The target was the type III secretion protein HrpB7 from Roseateles.

Target sequence: MTGFGSMAGEDGAPPMGERPSRWPHEIVPDPVPDGRLPPLRSLETLSARKARLAEAALARARHAWSVAARALDDARQALDDQVAFVADERQRLLQERQASTEGGAALRRWREADQQLLDSIPPRRKAVVASQRALASAEQLLERAQLEQRRLARRHEKFDMMIEQIQEEA

Starting nanobody, numbered sequentially along the chain: QVQLVESGGGLVQPGGSLRLSCVDSRSSLRINSANWYRQAPGKERELVAALKPSGVTKYADSVKGRFTISRDNAKNTVYLQMRDLKPEDTAVYYCNLENLISGDSDPWGQGTQVTVSS

The predicted pose of the binder on its target:
């Protein structure tokens, strides 16, 4: 079945009821040239869809990772800013206390203000730890998505190569 | 140009300590996995330590408990603190940054030689 469609399959393969061709040059309808192709094309199509879905999942995992990475940066910056602020304010508070001539009630107020400054740091440390854990989880999911995308891409490529090789044999 | 610069290697006796440094002029340490590799003569390059942006670390079994990877984001520097060095730690040490989003990594630098010998 060249420009007339020629096939590797012998047309006579049909059982005894098959009619012979009248003309030597007449295009004899060949069955699908290779019975392996329809199942392989179906597998190629399915594997292509799975590979595309894996690519989309990888893109979502990359986005989630970058959001978590930014959140960690923000939490670290907030902690650093608060530590610096507390250090400056505690120094200023100490200077005010040393200049004061007031008695025990002023000392209690100073201690309470100082403790409130110190108490503002642990929540920021906890936020950093929570952000680290979230980023570590996003890193694991990203790695899994990368591995799965590679696996499915290789599987799809395998079917493409098998189809191409059969077609080249023809 | 963009380049990773390893330093801090040298000759040290068994049981000694060294701290390797790796500076990245591109300031990308926050989003990259920082890795230390080593290559002894006639051997393949092997991963020694890794530090992910989350702070998760990974070490080769042969160096666990002796080596510590860390980083200083303000200085764009990755460190490998090596303690209790052994003759089998003798190698050229390389740092490498791997972009977790793209999977791309920088070209290898020249590395820094660590020699552990009596």
């Amino acid at each position: 079945m060249t420009g007339f469609g020629s096939m590797a399959g012998e047309d006579g393969a049909p059982p005894m009821g098959e009619r012979p061709s009248r003309w030597p040059h007449e295009i004899v309808p060949d069955p699908v040239p290779d019975g392996r192709l329809p199942p392989l094309r179906s597998l190629e199509t399915l594997s292509a869809r799975k590979a595309r879905l894996a690519e989309a999942a990888l893109a979502r995992a990359r986005h989630a990772w970058s959001v978590a990475a930014r959140a960690l940066d923000d939490a670290r910056q907030a902690l650093d800013d608060q530590v610096a602020f507390v250090a400056d304010e505690r120094q200023r508070l100490l200077q005010e206390r040393q200049a004061s001539t007031e008695g025990g009630a002023a000392l209690r107020r100073w201690r309470e203000a100082d403790q409130q400054l110190l108490d503002s740091i642990p929540p920021r440390r906890k936020a950093v730890v929570a952000s680290q854990r979230a980023l570590a989880s996003a890193e694991q999911l990203l790695e899994r998505a990368q591995l799965e995308q590679r696996r499915l891409a290789r599987r799809h490529e395998k079917f493409d190569m098998m189809i191409e090789q059969i077609q080249e044999e023809a | 140009q963009v380049q990773l610069v390893e330093s801090g290697g040298g000759l040290v006796q068994p049981g000694g300590s060294l701290r390797l440094s790796c500076v990245d002029s591109r300031s990308s340490l926050r989003i990259n996995s920082a890795n230390w590799y080593r290559q002894a003569p006639g051997k393949e390059r092997e991963l020694v330590a890794a530090l992910k942006p989350s702070g998760v670390t990974k070490y080769a079994d042969s160096v666990k408990g002796r080596f510590t990877i860390s980083r200083d984001n303000a200085k764009n520097t990755v460190y490998l603190q090596m303690r209790d060095l052994k003759p089998e730690d003798t190698a050229v040490y390389y740092c490498n940054l791997e972009n977790l989003i793209s999977g791309d990594s920088d070209p290898w630098g020249q590395g820094t030689q660590v020699t552990v010998s009596s």

Every structure described here was modeled, and every binding outcome is a prediction from those models, not a measurement.

## Mutant 1: I31M, P53F, S54Y

With I31M in the binder's CDR1 loop and P53F and S54Y in CDR2, predicted binding was impaired. Neither the starting nanobody nor this more aromatic mutant could be placed reliably on the target, so no contact explained the decline.

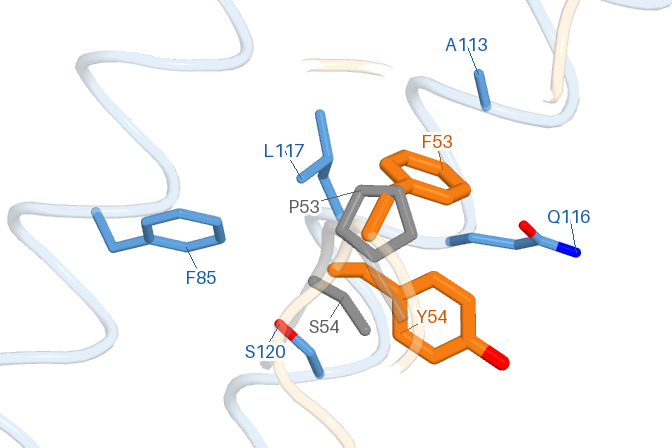
S54Y and P53F near target Phe85 and Leu117, with the parent overlaid on the mutant's pose; old side chains are gray, new ones orange and target residues blue. Here and below, any dashes link polar atoms that lie close in one sampled model; the description keeps to bonds found in a majority of the models.

## Mutant 2: S54H

S54H presumably made the binder inferior to the parent sequence. A small hydroxyl side chain in CDR2 gave way to a bulkier imidazole ring, and the binding position remained uncertain.

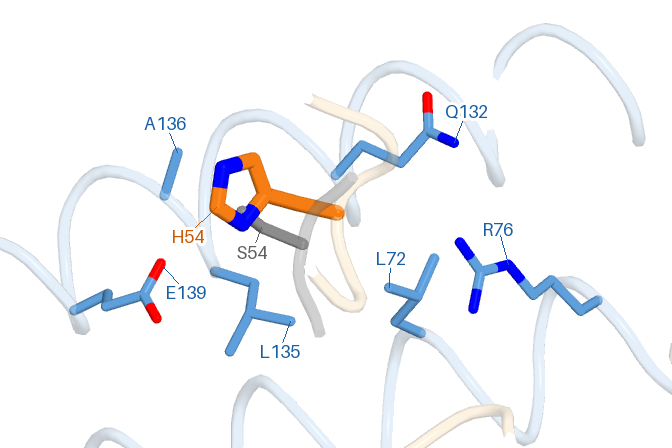
S54H with target Gln132, Leu135, Ala136 and Glu139.

## Mutant 3: R30W, S54Y, L100F

This mutant combined R30W, S54Y and L100F, and its computed affinity worsened. Aromatic rings can bury considerable surface, but adding one to each CDR produced no well-defined complex.

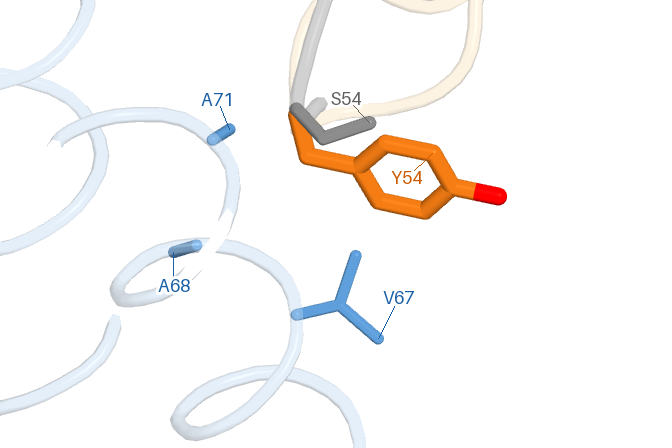
S54Y near target Val67, Ala68 and Ala71, with the parent overlaid on the mutant's pose.

## Mutant 4: I31F

Given I31F, binding was expected to diminish. This CDR1 position stayed hydrophobic while trading a branched side chain for a flat ring, but the model was too uncertain to show why that hurt.

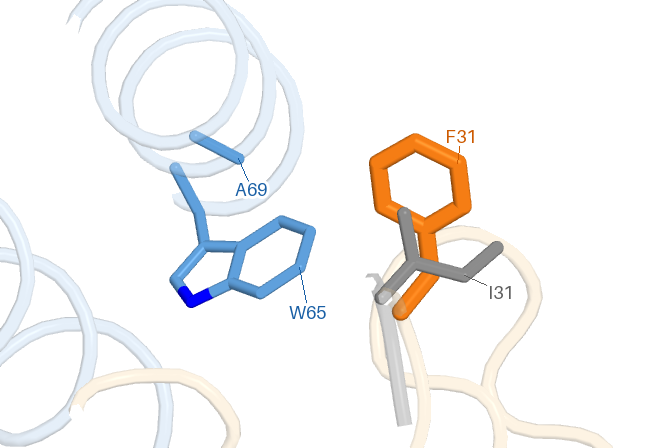
I31F with target Trp65 and Ala69.

## Mutant 5: S54Y

Predicted binding was impaired under S54Y alone, again without a dependable pose. Histidine and tyrosine had now each fared worse than serine, suggesting that binder position 54 preferred a small side chain.

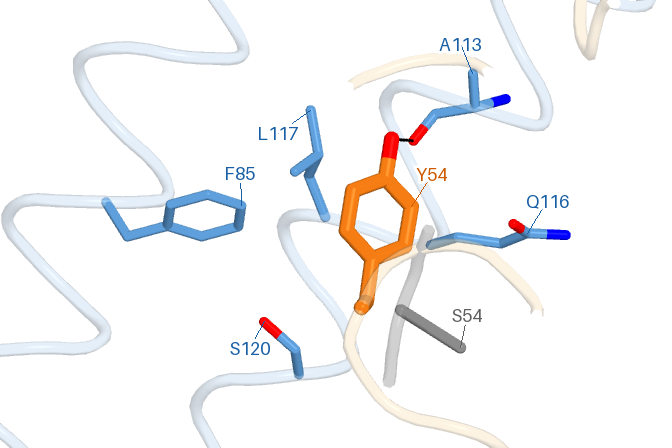
S54Y near target Phe85, Gln116 and Leu117, with the parent overlaid on the mutant's pose.

## Mutant 6: K52Q, P53V, I101G

K52Q, P53V and I101G presumably left the binder weaker than the parent sequence. CDR2 lost a positive charge and a rigid proline, and CDR3 gained a flexible glycine. Looser loops can cost more to order on binding, though no reliable complex was available to support that reading.

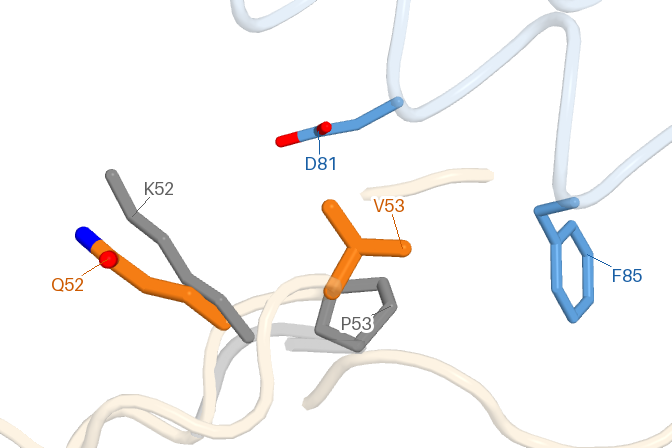
P53V and K52Q near target Asp81 and Phe85, with the parent overlaid on the mutant's pose.

## Mutant 7: I31F, K52W, I101L

Next came I31F, K52W and I101L, and modeled affinity fell. I31F had already been unfavorable alone. With the pose unresolved, the roles of the large CDR2 tryptophan and the conservative CDR3 swap stayed unknown.

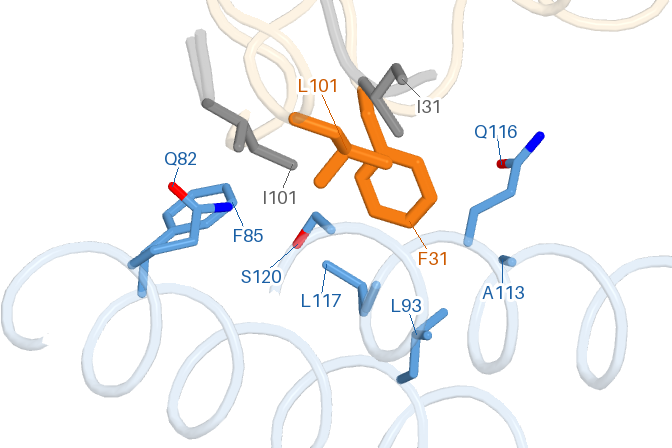
I101L and I31F near target Phe85, Leu93 and Leu117, with the parent overlaid on the mutant's pose.

## Mutant 8: V56M

With V56M, binding was expected to be essentially unaltered. This CDR2 position seemed to tolerate a longer hydrophobic side chain, but the binder still found no definite site, and the mutation was not kept.

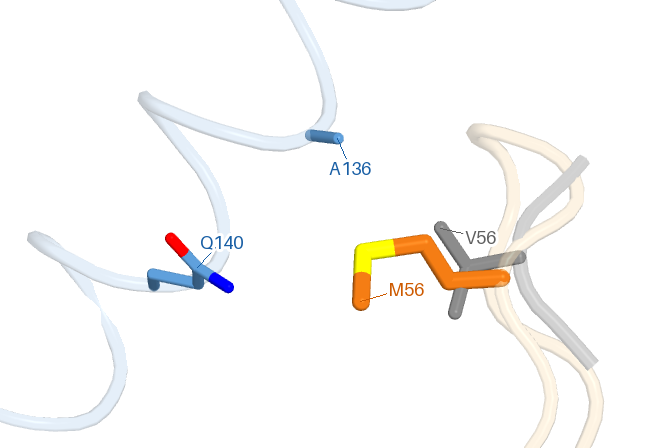
V56M with target Ala136 and Gln140.

## Mutant 9: K52G, L100R

Under K52G and L100R, computed binding was impaired. The pair removed a positive charge from CDR2 and put one in place of a CDR3 leucine, yielding no trustworthy contacts. The starting nanobody remained the parent sequence.

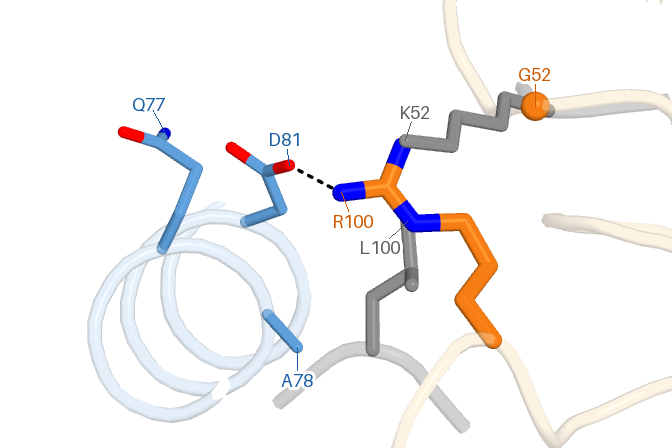
L100R and K52G near target Gln77, Ala78 and Asp81, with the parent overlaid on the mutant's pose.

## Mutant 10: P53Y

P53Y was predicted to make the binder far superior to the parent sequence. The previously unplaced nanobody now settled against two helical stretches of the target. Its Tyr53, in CDR2, rested on target Trp65, Ala69 and Leu135, hydrogen-bonded to Asp73, and made a backbone hydrogen bond with Glu139.

Tyrosine plausibly suited this spot because its ring could cover the hydrophobic patch while its hydroxyl reached a carboxylate. Replacing proline also freed a backbone NH, which may have enabled the bond to target Glu139. This mutant became the parent sequence.

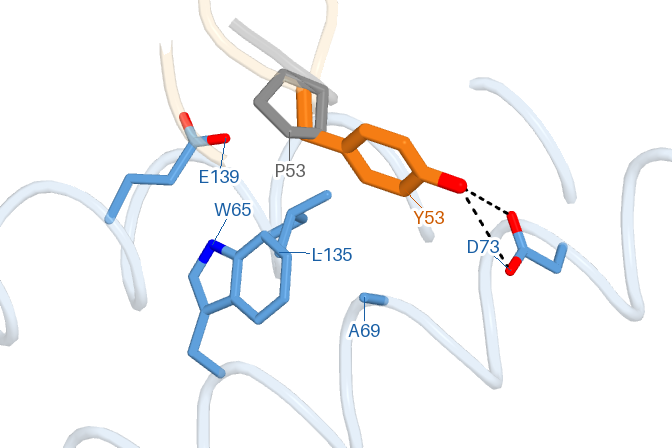
P53Y with target Trp65, Ala69, Asp73, Leu135 and Glu139.

## Mutant 11: N32S, Y53V, E98R

N32S, Y53V and E98R were introduced together, and predicted affinity dropped sharply. In the parent, binder Asn32 lay against target Trp65, while binder Glu98 had no consistent partner. The mutant lost its defined pose, possibly because valine lacked the reach and hydroxyl of Tyr53, although the other two mutations could have contributed.

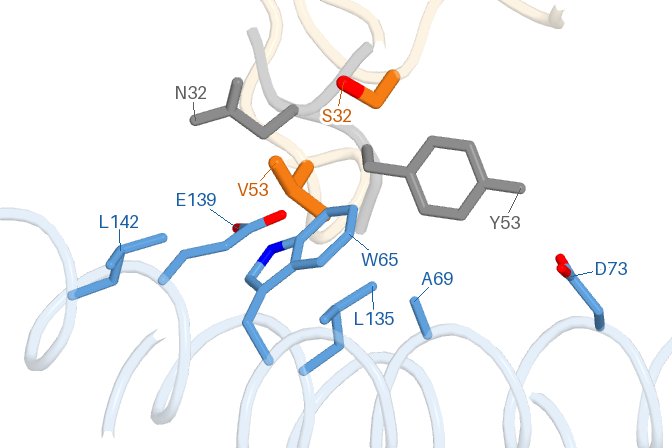
Y53V and N32S overlaid on the parent's pose, with target Trp65, Asp73, Leu135 and Leu142.

## Mutant 12: K52H, Y53H

Given K52H and Y53H, binding was expected to be greatly diminished. Binder Lys52 had leaned on target Glu139, and Tyr53 had covered the hydrophobic patch. With two histidines, no convincing complex remained. Histidine is shorter than either residue and more polar than tyrosine, so either replacement might have spoiled the fit.

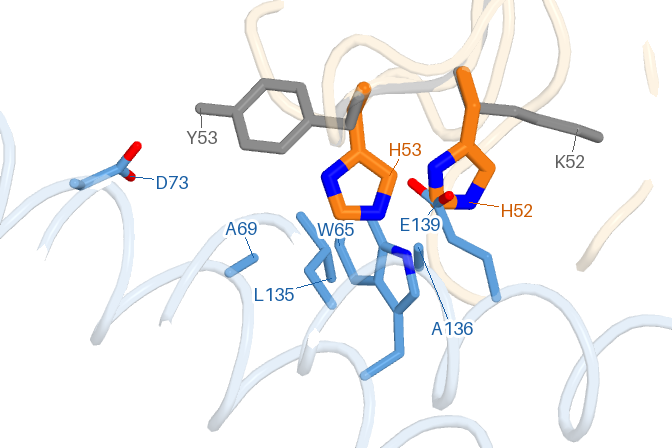
Y53H and K52H overlaid on the parent's pose, with target Trp65, Asp73, Leu135 and Glu139.

## Mutant 13: N32F, K52F

Modeled binding improved under N32F and K52F. In CDR1, Asn32 had contacted only target Trp65, whereas Phe32 also reached Glu139 and Leu142. In CDR2, Phe52 kept the lysine's contact with target Glu139 and added Glu143.

Glutamate has a nonpolar stem beneath its charged tip, so rings can pack even against an acidic surface. The broader packing probably outweighed a new, potentially repulsive approach of binder Arg30 to target Arg70. Neither phenylalanine was tested alone, and both entered the parent sequence.

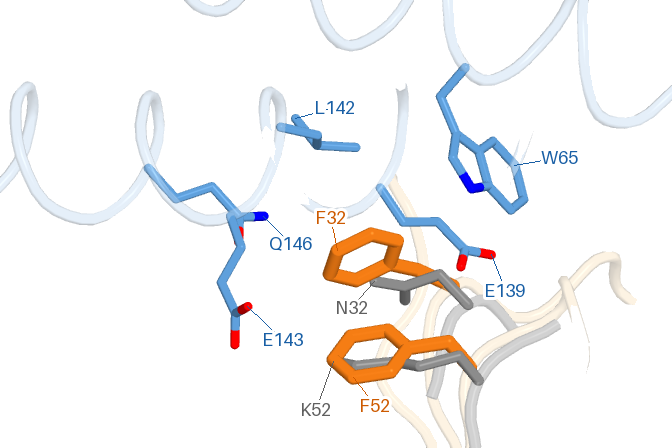
N32F and K52F with target Trp65, Glu139, Leu142 and Glu143.

## Mutant 14: Y53L

Y53L presumably made the binder far inferior to the parent sequence. Binder Tyr53 had both packed against and hydrogen-bonded to target Asp73, and with leucine the pose became uncertain. Leucine is hydrophobic but shorter and without a hydroxyl, so this parent may have depended on the link to Asp73.

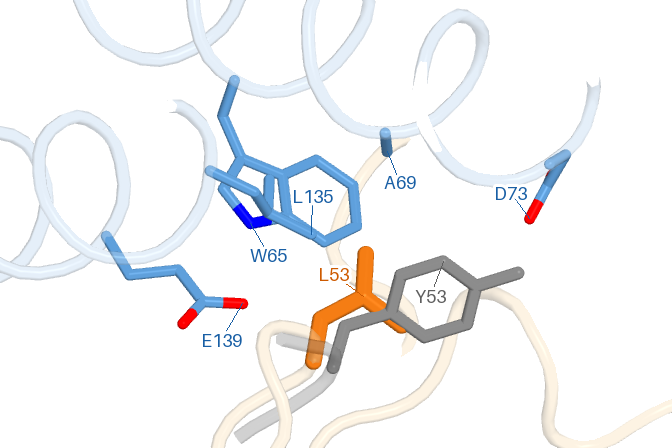
Y53L overlaid on the parent's pose, with target Trp65, Ala69, Asp73 and Leu135.

## Mutant 15: Y53L, N99D, L100G

Y53L was then combined with N99D and L100G, and computed affinity improved. Binder Leu53 retained the tyrosine's packing against target Trp65, Ala69 and Leu135 and its backbone bond to Glu139, but no longer reached Asp73. In CDR3, Leu100 had rested on target Arg62, Trp65 and Leu142, whereas Gly100 only grazed the first two. Binder Asp99 brushed target Arg62, where Asn99 had made no lasting contact.

CDR1 contacts changed too. Binder Leu29 now met target Asp73. Binder Arg30 lost its salt bridge to Asp73 and its packing against Trp65, but also escaped the like charge of target Arg70.

Because Y53L alone had been so damaging, the two CDR3 mutations jointly accounted for the reversal. Perhaps aspartate complemented target Arg62, or glycine let the loops settle differently, but the contacts did not fully explain the gain. All three mutations passed into the parent sequence.

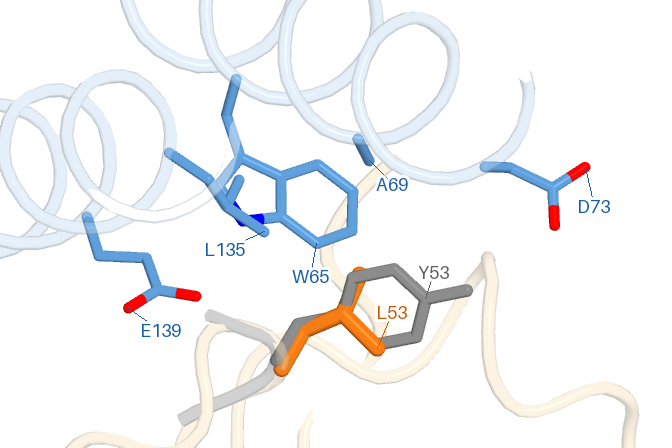
Y53L with target Trp65, Ala69, Asp73, Leu135 and Glu139.

## Mutant 16: F52L, V56I, G100S

With F52L, V56I and G100S, much weaker binding was expected. Binder Phe52 had lain across target Glu139 and Glu143, Val56 had skimmed Ala136 and Glu139, and Gly100 had made only glancing contacts. The mutant could not be positioned reliably. Losing the ring was a plausible cause, but so was crowding from the two enlarged side chains.

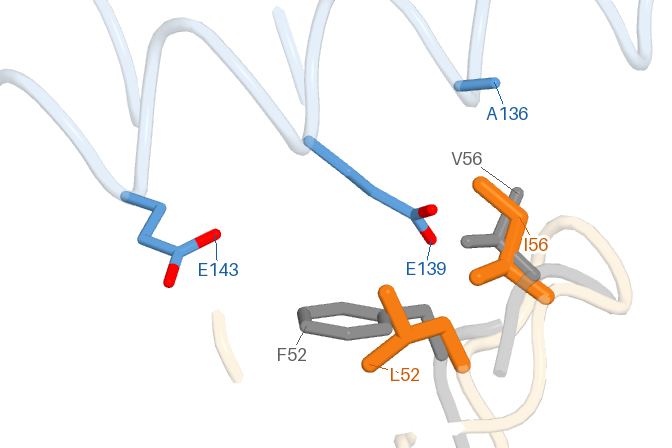
F52L and V56I with target Ala136, Glu139 and Glu143.

## Mutant 17: L53Y, E98I, G103Y

Predicted binding was severely impaired under L53Y, E98I and G103Y, and no clear pose survived. Isoleucine could not reproduce the hydrogen bond from binder Glu98 to target Gln146, and tyrosine added bulk where binder Gly103 had just reached target Arg62. Tyr53 had served well before, which pointed toward the CDR3 mutations, although it might have fitted this parent less well than leucine.

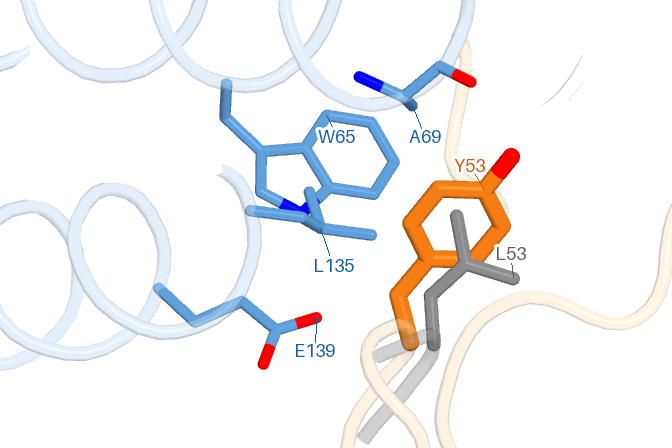
L53Y overlaid on the parent's pose, with target Trp65, Ala69, Leu135 and Glu139.

## What the predictions favor

Mutant 15 was the best design, differing from the start by N32F, K52F, P53L, N99D and L100G. It was predicted to bind far better than the starting nanobody, with moderate confidence in the modeled interface.

Final sequence: QVQLVESGGGLVQPGGSLRLSCVDSRSSLRIFSANWYRQAPGKERELVAALFLSGVTKYADSVKGRFTISRDNAKNTVYLQMRDLKPEDTAVYYCNLEDGISGDSDPWGQGTQVTVSS

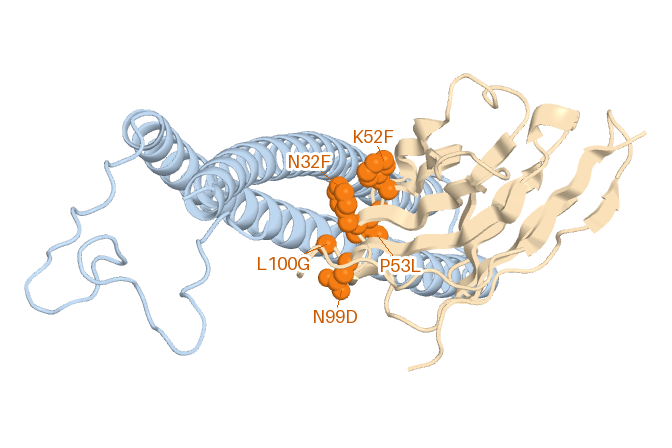
The final complex, with the target pale blue, the binder pale orange and the side chains that differ from the start as orange spheres.

The predictions favor a binder that lays hydrophobic side chains across the target's helical surface around Trp65, Ala69, Leu135 and Leu142. Binder position 53 is central and calls for a sizable hydrophobic residue with a backbone hydrogen bond to target Glu139. Tyrosine served with the original CDR3, and leucine only alongside Asp99 and Gly100. Phenylalanines at binder positions 32 and 52, favored as a pair, extend the packing over target Glu139, Leu142 and Glu143, while binder Leu29 rests against target Asp73.

Around that core, the preferred design keeps polar partners: binder Ser54 hydrogen-bonds to target Glu139 while fitting against Leu135 and Ala136, binder Lys58 forms a salt bridge with target Glu143, and binder Glu98 hydrogen-bonds to target Gln146.

The predictions argue against proline at binder position 53 and, at least in the starting sequence, rings at 31 or 54. Valine or histidine at 53, replacement of Phe52 or Glu98, and added bulk at Gly100 or Gly103 also look risky, though each was seen only in combination. Any substitution is best judged together with the neighboring loops, since the same leucine was disfavored with one CDR3 and belonged to the best design with another.